# Substitutions in a minibinder against UPF0298 protein SUB0431

A phenylalanine stands out on a helix of the target, UPF0298 protein SUB0431 from Streptococcus uberis, beside strands rich in tyrosine and valine. The starting design, a three-helix minibinder of 67 residues, spans both surfaces. All structures and binding effects described here are computed, and none has been tested by experiment.

Target sequence: MFEKQKRVGLVVYLYYNRDARKVHKYGDVYYHSKKGRYLVMYVNQNDLEEKMKELQKLKFVKEAVASAFDEIDHQFVGNLHREAN

Starting binder sequence: PSEEEEELLRLIYEYLARRAGGDPRLIEIARDFIEALRERGPSPEAIILAFNVFEVFVEEARRRARQ

Here is the predicted structure of the unmutated complex.
């Protein structure tokens, strides 16, 4: 597979927490907030548009929002690791 | 968890808390992200995911404040 290392985070809001399991097949679910009724997950950048369209068509999904990618995050994260040492 | 990992998590939390700007909902979200990072390990990829996704909530909060 010629997949890049870049993955894009997204928030998937649910009407009901019980439907969270149905979202897992669309990407890598990282965290489920029951209080907020949302999932945090990521997908490969190459699949983002397709997965967003699929998610937004699901009747149990209230809203799906993708994060913007920022190259500065890589440099900032590297700086955090150095500061923690 | 190691001392280095806990210091890293503290630095990440401080970053998210500054982005939260005192919004209690954003602070709660930031704490939840720290717990997720602690459970799965704060790899560089996971930290980037957390930062990028946190901005979704920041933008949502900013939109509400303008209305």
């Amino acid at each position: 597979m010629f997949e890049k290392q870049k993955r894009v985070g997204l928030v998937v809001y649910l009407y009901y927490n019980r439907d969270a399991r149905k979202v897992h097949k669309y990407g890598d679910v990282y965290y489920h907030s029951k209080k907020g009724r949302y999932l945090v997950m990521y997908v490969n950048q190459n699949d983002l548009e397709e997965k967003m369209k699929e998610l937004q068509k699901l009747k149990f999904v209230k809203e799906a929002v993708a994060s913007a990618f920022d190259e500065i995050d890589h440099q900032f994260v590297g700086n955090l690791h150095r500061e923690a040492n | 968890p190691s001392e280095e990992e806990e210091e890293l998590l503290r630095l990440i939390y401080e970053y998210l808390a500054r982005r939260a700007g005192g919004d209690p909902r954003l602070i709660e979200i930031a704490r939840d992200f720290i717990e997720a990072l602690r459970e799965r390990g704060p790899s560089p990829e996971a930290i980037i995911l957390a930062f990028n996704v946190f901005e979704v909530f920041v933008e949502e909060a900013r939109r509400r404040a303008r209305q």

Residues belong to the binder unless identified as the target's.

## p.Leu11Tyr/p.Asp32Met/p.Phe57Met

The predicted verdict on p.Leu11Tyr/p.Asp32Met/p.Phe57Met is greatly reduced binding. At the start, Leu11 meets target Glu83 and Ala84, Asp32 meets target Tyr31, and Phe57 lies against target Val11, Tyr13 and Tyr38. The candidate cannot be placed reliably, so its contacts offer no explanation.

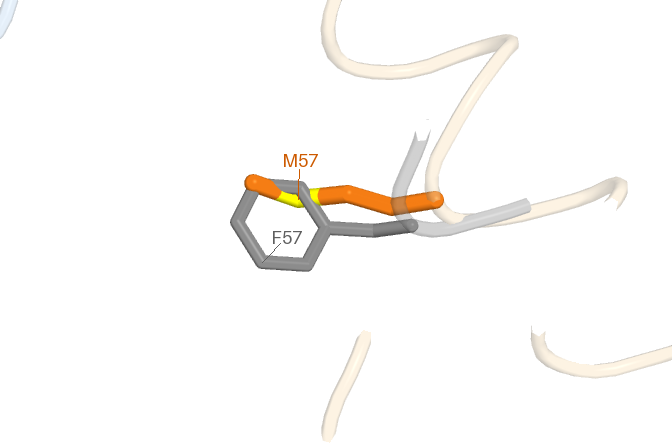
Close-up of p.Phe57Met with the old binder laid onto the new pose, the old side chain gray and the new orange; target residues, otherwise blue, are too distant to draw. Each close-up shows one of several predicted models, with close polar atoms joined by dashes; the text goes by what most predictions agree on, which may be fewer bonds.

## p.Leu8Asp/p.Leu49Pro/p.Val53His

For the p.Leu8Asp/p.Leu49Pro/p.Val53His variant, predicted affinity declines steeply. Leu8 originally rests on the target helix, and Leu49 and Val53 on its strands. No dependable arrangement emerges, plausibly because polar groups replace hydrophobic ones while proline disturbs helix 3.

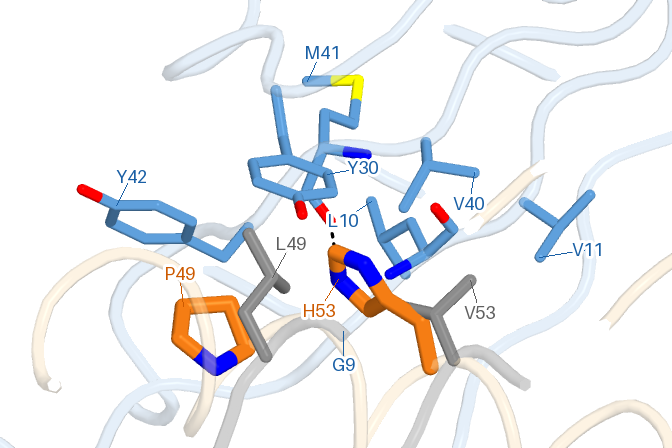
Substitutions p.Val53His/p.Leu49Pro with target Gly9, Val11, Tyr30, Val40 and Tyr42.

## p.Glu7Lys/p.Pro42Tyr/p.Leu49Ile

Grafting p.Glu7Lys/p.Pro42Tyr/p.Leu49Ile onto the running best greatly loosens its modelled grip. The binder's position becomes uncertain. Losing the loop proline, or reshaping the side chain that meets target Tyr30 and Tyr42, could contribute, but neither effect is separable from the charge reversal.

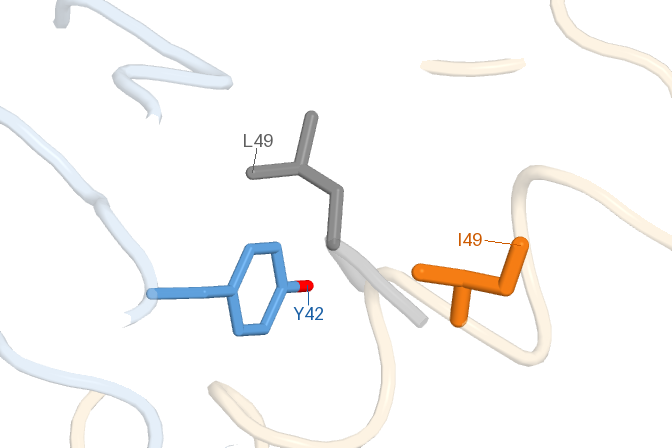
Substitution p.Leu49Ile with target Tyr42, the old binder laid onto the new pose.

## p.Pro44Glu/p.Phe51Leu

Consider p.Pro44Glu/p.Phe51Leu. Relative to the running best, predicted affinity is raised. Pro44 touches target His81, whereas Glu44 hydrogen-bonds to target His74 and leans on target Val77. Leu51 keeps the contact with target Phe76 and trades target Val77 and Leu80 for Ile72. A polar partner for histidine and a smaller hydrophobic side chain may both help. This candidate becomes the running best.

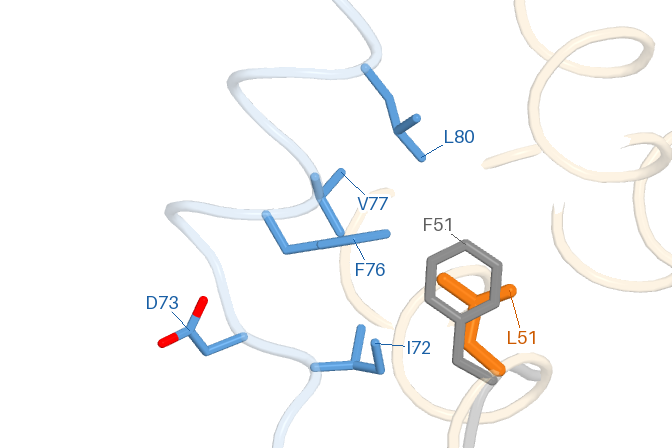
Substitution p.Phe51Leu with target Ile72, Phe76, Val77 and Leu80.

## p.Glu7Arg/p.Ile12Val/p.Asp32Glu

Next to the running best, p.Glu7Arg/p.Ile12Val/p.Asp32Glu is predicted to bind about equally well. Arg7 adds a hydrogen bond to the backbone of target Ala84, and Glu32 bonds to target Ser33 and Tyr38. Position 12 only grazes target Leu80 either way. The new bonds bring no net benefit, and the candidate is set aside.

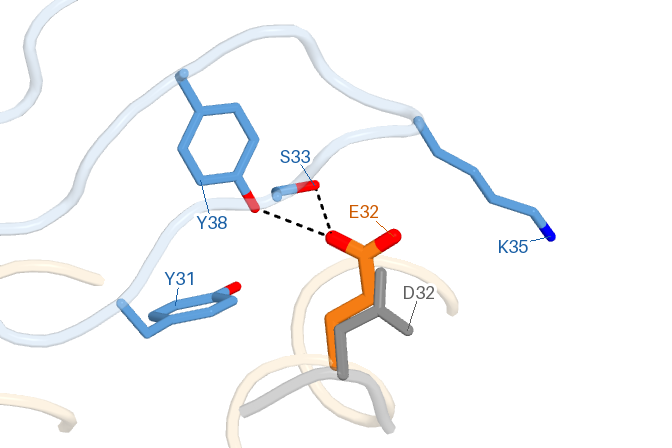
Substitution p.Asp32Glu with target Tyr31, Ser33, Lys35 and Tyr38.

## p.Glu7Arg/p.Phe57Gln

The computed verdict on p.Glu7Arg/p.Phe57Gln is much weaker binding. Arg7 again bonds to target Ala84, but Gln57 retains only target Tyr38, giving up target Val11 and Tyr13. In this background, glutamine appears to supply nothing in place of the lost aromatic packing.

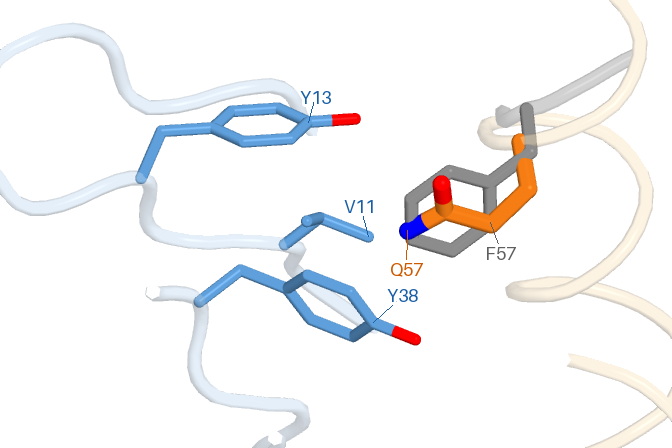
Substitution p.Phe57Gln with target Val11, Tyr13 and Tyr38.

## p.Glu7Arg/p.Glu60Arg

For the p.Glu7Arg/p.Glu60Arg variant, predicted affinity holds roughly steady. Glu60 sits near the like charge of target Glu63, while Arg60 forms a salt bridge there and touches target Tyr13. Arg7 makes its backbone bond, but Leu11 leaves target Glu83 and Ala84, perhaps offsetting the gains. The running best stands.

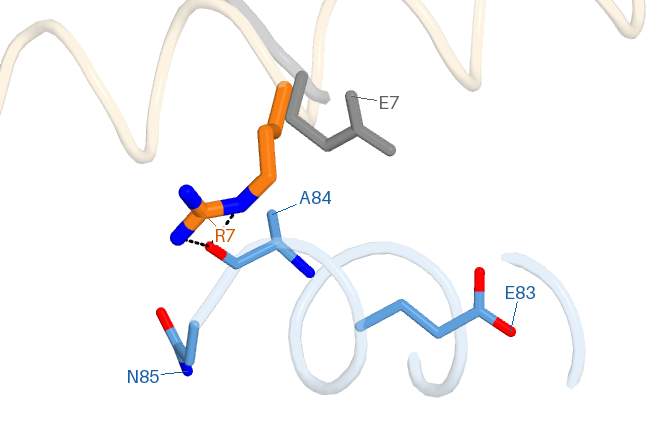
Substitution p.Glu7Arg with target Glu83, Ala84 and Asn85.

## p.Glu7Arg/p.Ile12Val/p.Phe57Gln

Adding p.Glu7Arg/p.Ile12Val/p.Phe57Gln to the running best sharply loosens its predicted grip. Gln57 again misses target Val11 and Tyr13, and Glu28 loses its salt bridge to target Lys35. Val12, at the edge of the interface, provides no rescue.

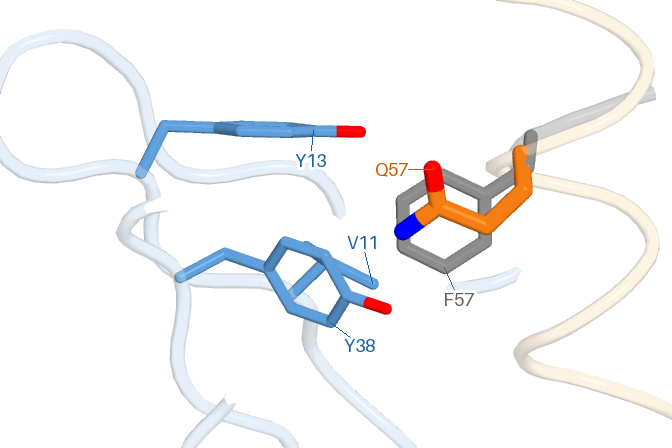
Substitution p.Phe57Gln beside target Val11, Tyr13 and Tyr38.

## p.Tyr15Phe/p.Glu44Pro

Consider p.Tyr15Phe/p.Glu44Pro. Computed affinity falls far below that of the running best. Phe15 preserves the ring contact with target Phe76, whereas Pro44 abandons target His74 and Val77 and finds no stable partner. The return to proline is therefore the likelier cause.

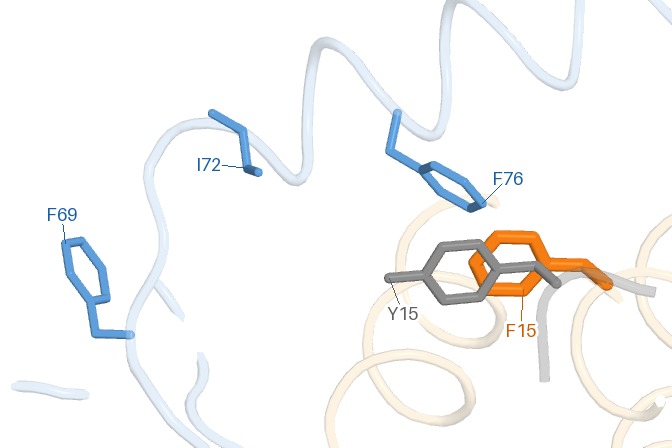
Substitution p.Tyr15Phe with target Phe69, Ile72 and Phe76.

## p.Glu7Arg/p.Asp32Glu

Next to the running best, p.Glu7Arg/p.Asp32Glu is predicted to bind better. Arg7 donates a hydrogen bond to the backbone of target Ala84, which a glutamate carboxylate cannot do. Glu32, one methylene longer than aspartate, stays on target Tyr31 while bonding to target Ser33 and Tyr38.

Both substitutions are carried forward. The same pair gives no gain alongside p.Ile12Val, suggesting that Ile12 matters despite its marginal contact.

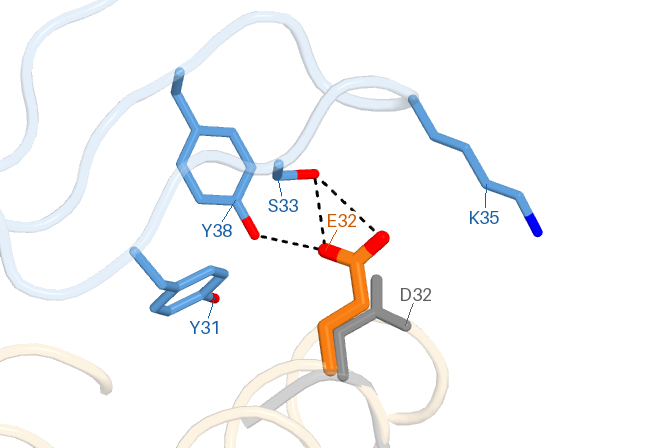
Substitution p.Asp32Glu beside target Tyr31, Ser33, Lys35 and Tyr38.

## p.Ile29Asn/p.Phe33Ile/p.Asn52Glu

The predicted verdict on p.Ile29Asn/p.Phe33Ile/p.Asn52Glu is essentially unchanged binding. Asn29 gains a hydrogen bond to target Tyr38, while Ile33 loses target Val40 and Glu52 lacks asparagine's bonds to the backbone of target Glu71 and Ile72. Glu44 also releases target His74. Gains and losses may balance, and the candidate is not retained.

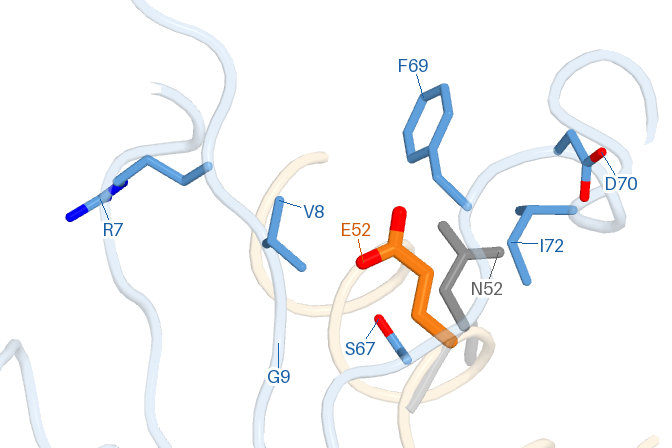
Substitution p.Asn52Glu with target Ser67, Phe69, Asp70 and Ile72.

## p.Arg7Phe/p.Glu28Ile/p.Phe57Leu

For the p.Arg7Phe/p.Glu28Ile/p.Phe57Leu variant, modelled affinity declines severely. The substitutions remove the hydrogen-bond donor to target Ala84, an acid near target Lys35 and the ring beside target Tyr13. Without a trustworthy complex, their shares of the loss remain unknown.

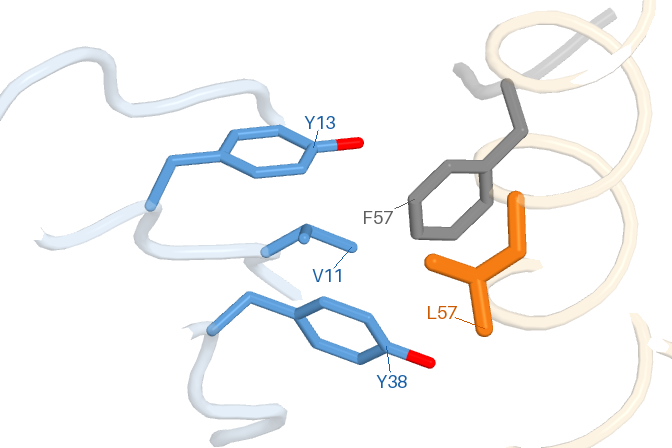
Substitution p.Phe57Leu with target Val11, Tyr13 and Tyr38.

## p.Leu11Asp/p.Glu32Asp/p.Ala36Ile

Grafting p.Leu11Asp/p.Glu32Asp/p.Ala36Ile onto the running best loosens its expected grip. Asp11 replaces a hydrophobic contact with a negative charge beside target Glu83, and the shorter Asp32 no longer bonds to target Ser33 and Tyr38. Either could be costly. Ile36, like alanine, touches target Tyr30 and Tyr31.

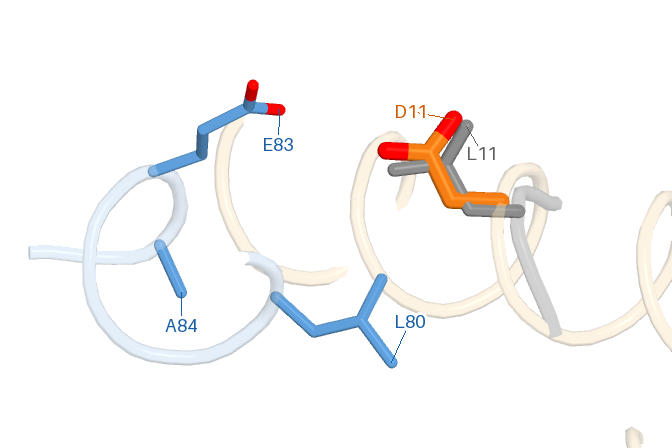
Substitution p.Leu11Asp with target Leu80, Glu83 and Ala84.

## p.Leu37Tyr/p.Glu44Gln

Consider p.Leu37Tyr/p.Glu44Gln. Relative to the running best, predicted affinity is greatly lowered. Position 37 exchanges a backbone hydrogen bond to target Tyr30 for simple packing, and Gln44 shifts from target His74 and Val77 to His81. Added bulk on helix 2 or lost charge on helix 3 may be responsible.

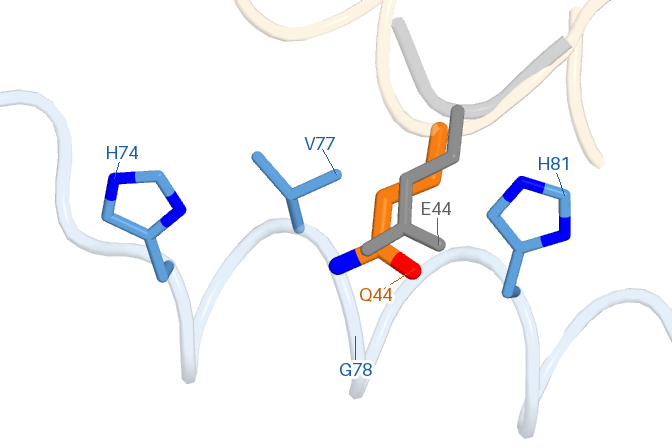
Substitution p.Glu44Gln with target His74, Val77 and His81.

## p.Tyr15Phe/p.Ala50Val/p.Phe57Gln

Next to the running best, p.Tyr15Phe/p.Ala50Val/p.Phe57Gln is computed to bind better. Phe15 keeps target Phe76 but leaves target Ile72, and Val50 brushes target Tyr30, where alanine has no steady contact. Gln57 now hydrogen-bonds to target Tyr13 while staying against target Tyr38. Nearby, Val53 reaches target Val11 and Leu49 reaches target Val40.

The bond to target Tyr13, absent from the earlier glutamine candidates, may compensate for the missing ring, although no substitution is isolated here. All three join the running best.

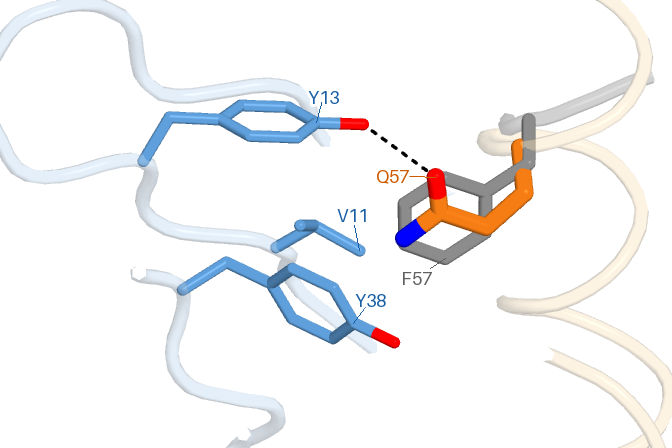
Substitution p.Phe57Gln alongside target Val11, Tyr13 and Tyr38.

## p.Glu44Gln/p.Val56Thr

The modelled verdict on p.Glu44Gln/p.Val56Thr is reduced binding. Gln44 keeps target Val77 but loses target His74. Thr56 bonds to the backbone of target Ala68 while giving up target Val11 and Val65, possibly a poor exchange on a hydrophobic patch.

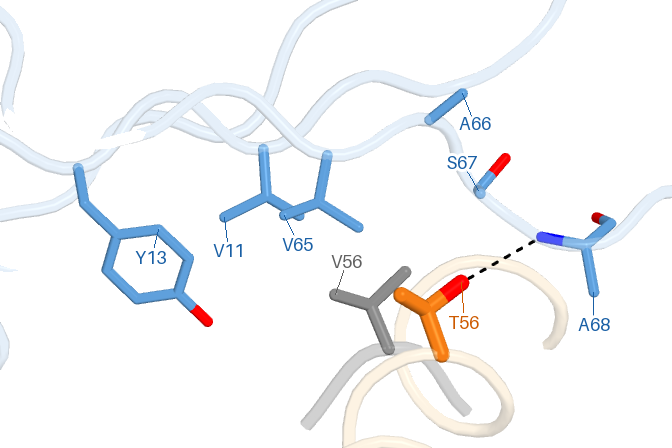
Substitution p.Val56Thr with target Val11, Val65, Ser67 and Ala68.

## p.Ile48His/p.Val50Pro

For the p.Ile48His/p.Val50Pro variant, predicted affinity drops steeply. No reliable binding geometry results. Histidine replaces the aliphatic partner of target Val77, and proline, which lacks a backbone amide hydrogen, probably disrupts helix 3.

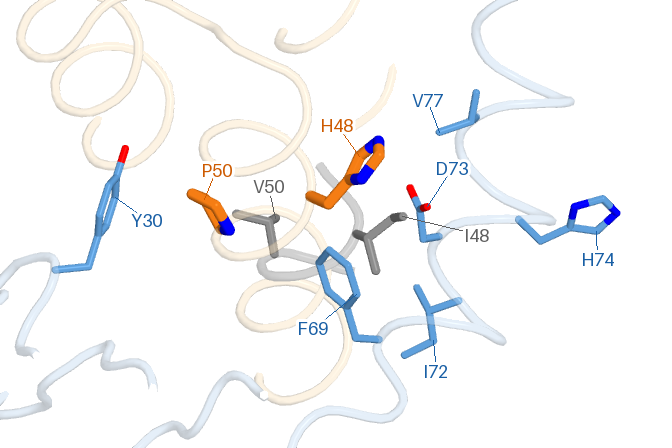
Substitutions p.Ile48His/p.Val50Pro with target Tyr30, Ile72, His74 and Val77.

## p.Arg40Trp/p.Leu51Trp

Adding p.Arg40Trp/p.Leu51Trp to the running best greatly weakens its predicted grip. Trp40 still touches target Tyr30 but lacks arginine's hydrogen bond to that residue's backbone. Trp51 retains target Phe76 and loses target Ile72. The large rings may prevent close seating, since Arg7 also leaves target Ala84.

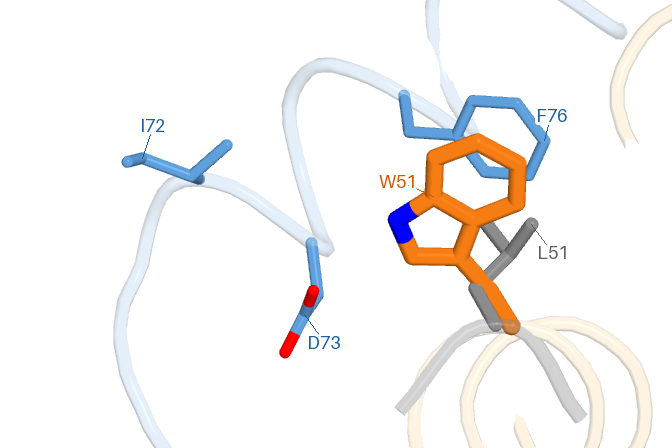
Substitution p.Leu51Trp with target Ile72, Asp73 and Phe76.

## The resulting design and the target's preferences

The overall best carries p.Glu7Arg/p.Tyr15Phe/p.Asp32Glu/p.Pro44Glu/p.Ala50Val/p.Phe51Leu/p.Phe57Gln. It is predicted to bind far better than the start, with a confidently modelled interface.

Final binder sequence: PSEEEERLLRLIYEFLARRAGGDPRLIEIAREFIEALRERGPSEEAIILVLNVFEVQVEEARRRARQ

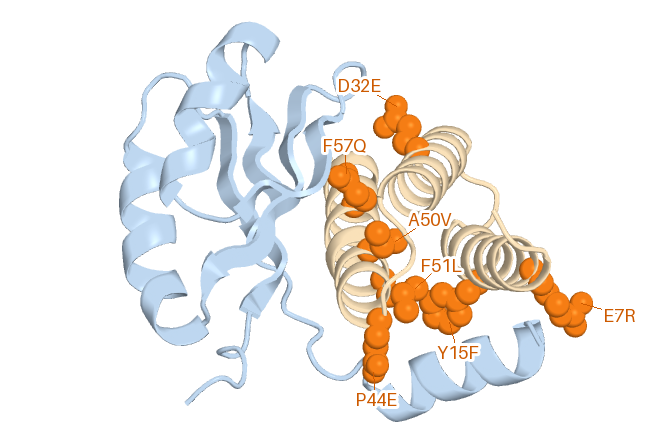
The whole final complex, with the target pale blue, the binder pale orange and side chains that differ from the start as orange spheres.

The predictions favor hydrophobic cover over both target surfaces. Leu8, Leu11, Ile47 and Ile48 follow the target helix, Phe15 and Leu51 meet target Phe76, and Phe33, Leu49, Val53 and Val56 lie on the strands.

Around this core, they favor long polar side chains: Arg7 and Arg40 for the target backbone, Glu32 for target Ser33, and Glu44 near target His74. Every candidate replacing Glu44 fares worse, although always with another substitution present, and its hydrogen bond can lapse without a net penalty. Position 57 appears to need contact with target Tyr13, through either a ring or a suitably placed glutamine.

The predictions disfavor candidates that add proline to helix 3, acids at positions 8 or 11, polar side chains at 48, 53 or 56, or tryptophans at 40 and 51. Each of these cautions is inferred from combined substitutions.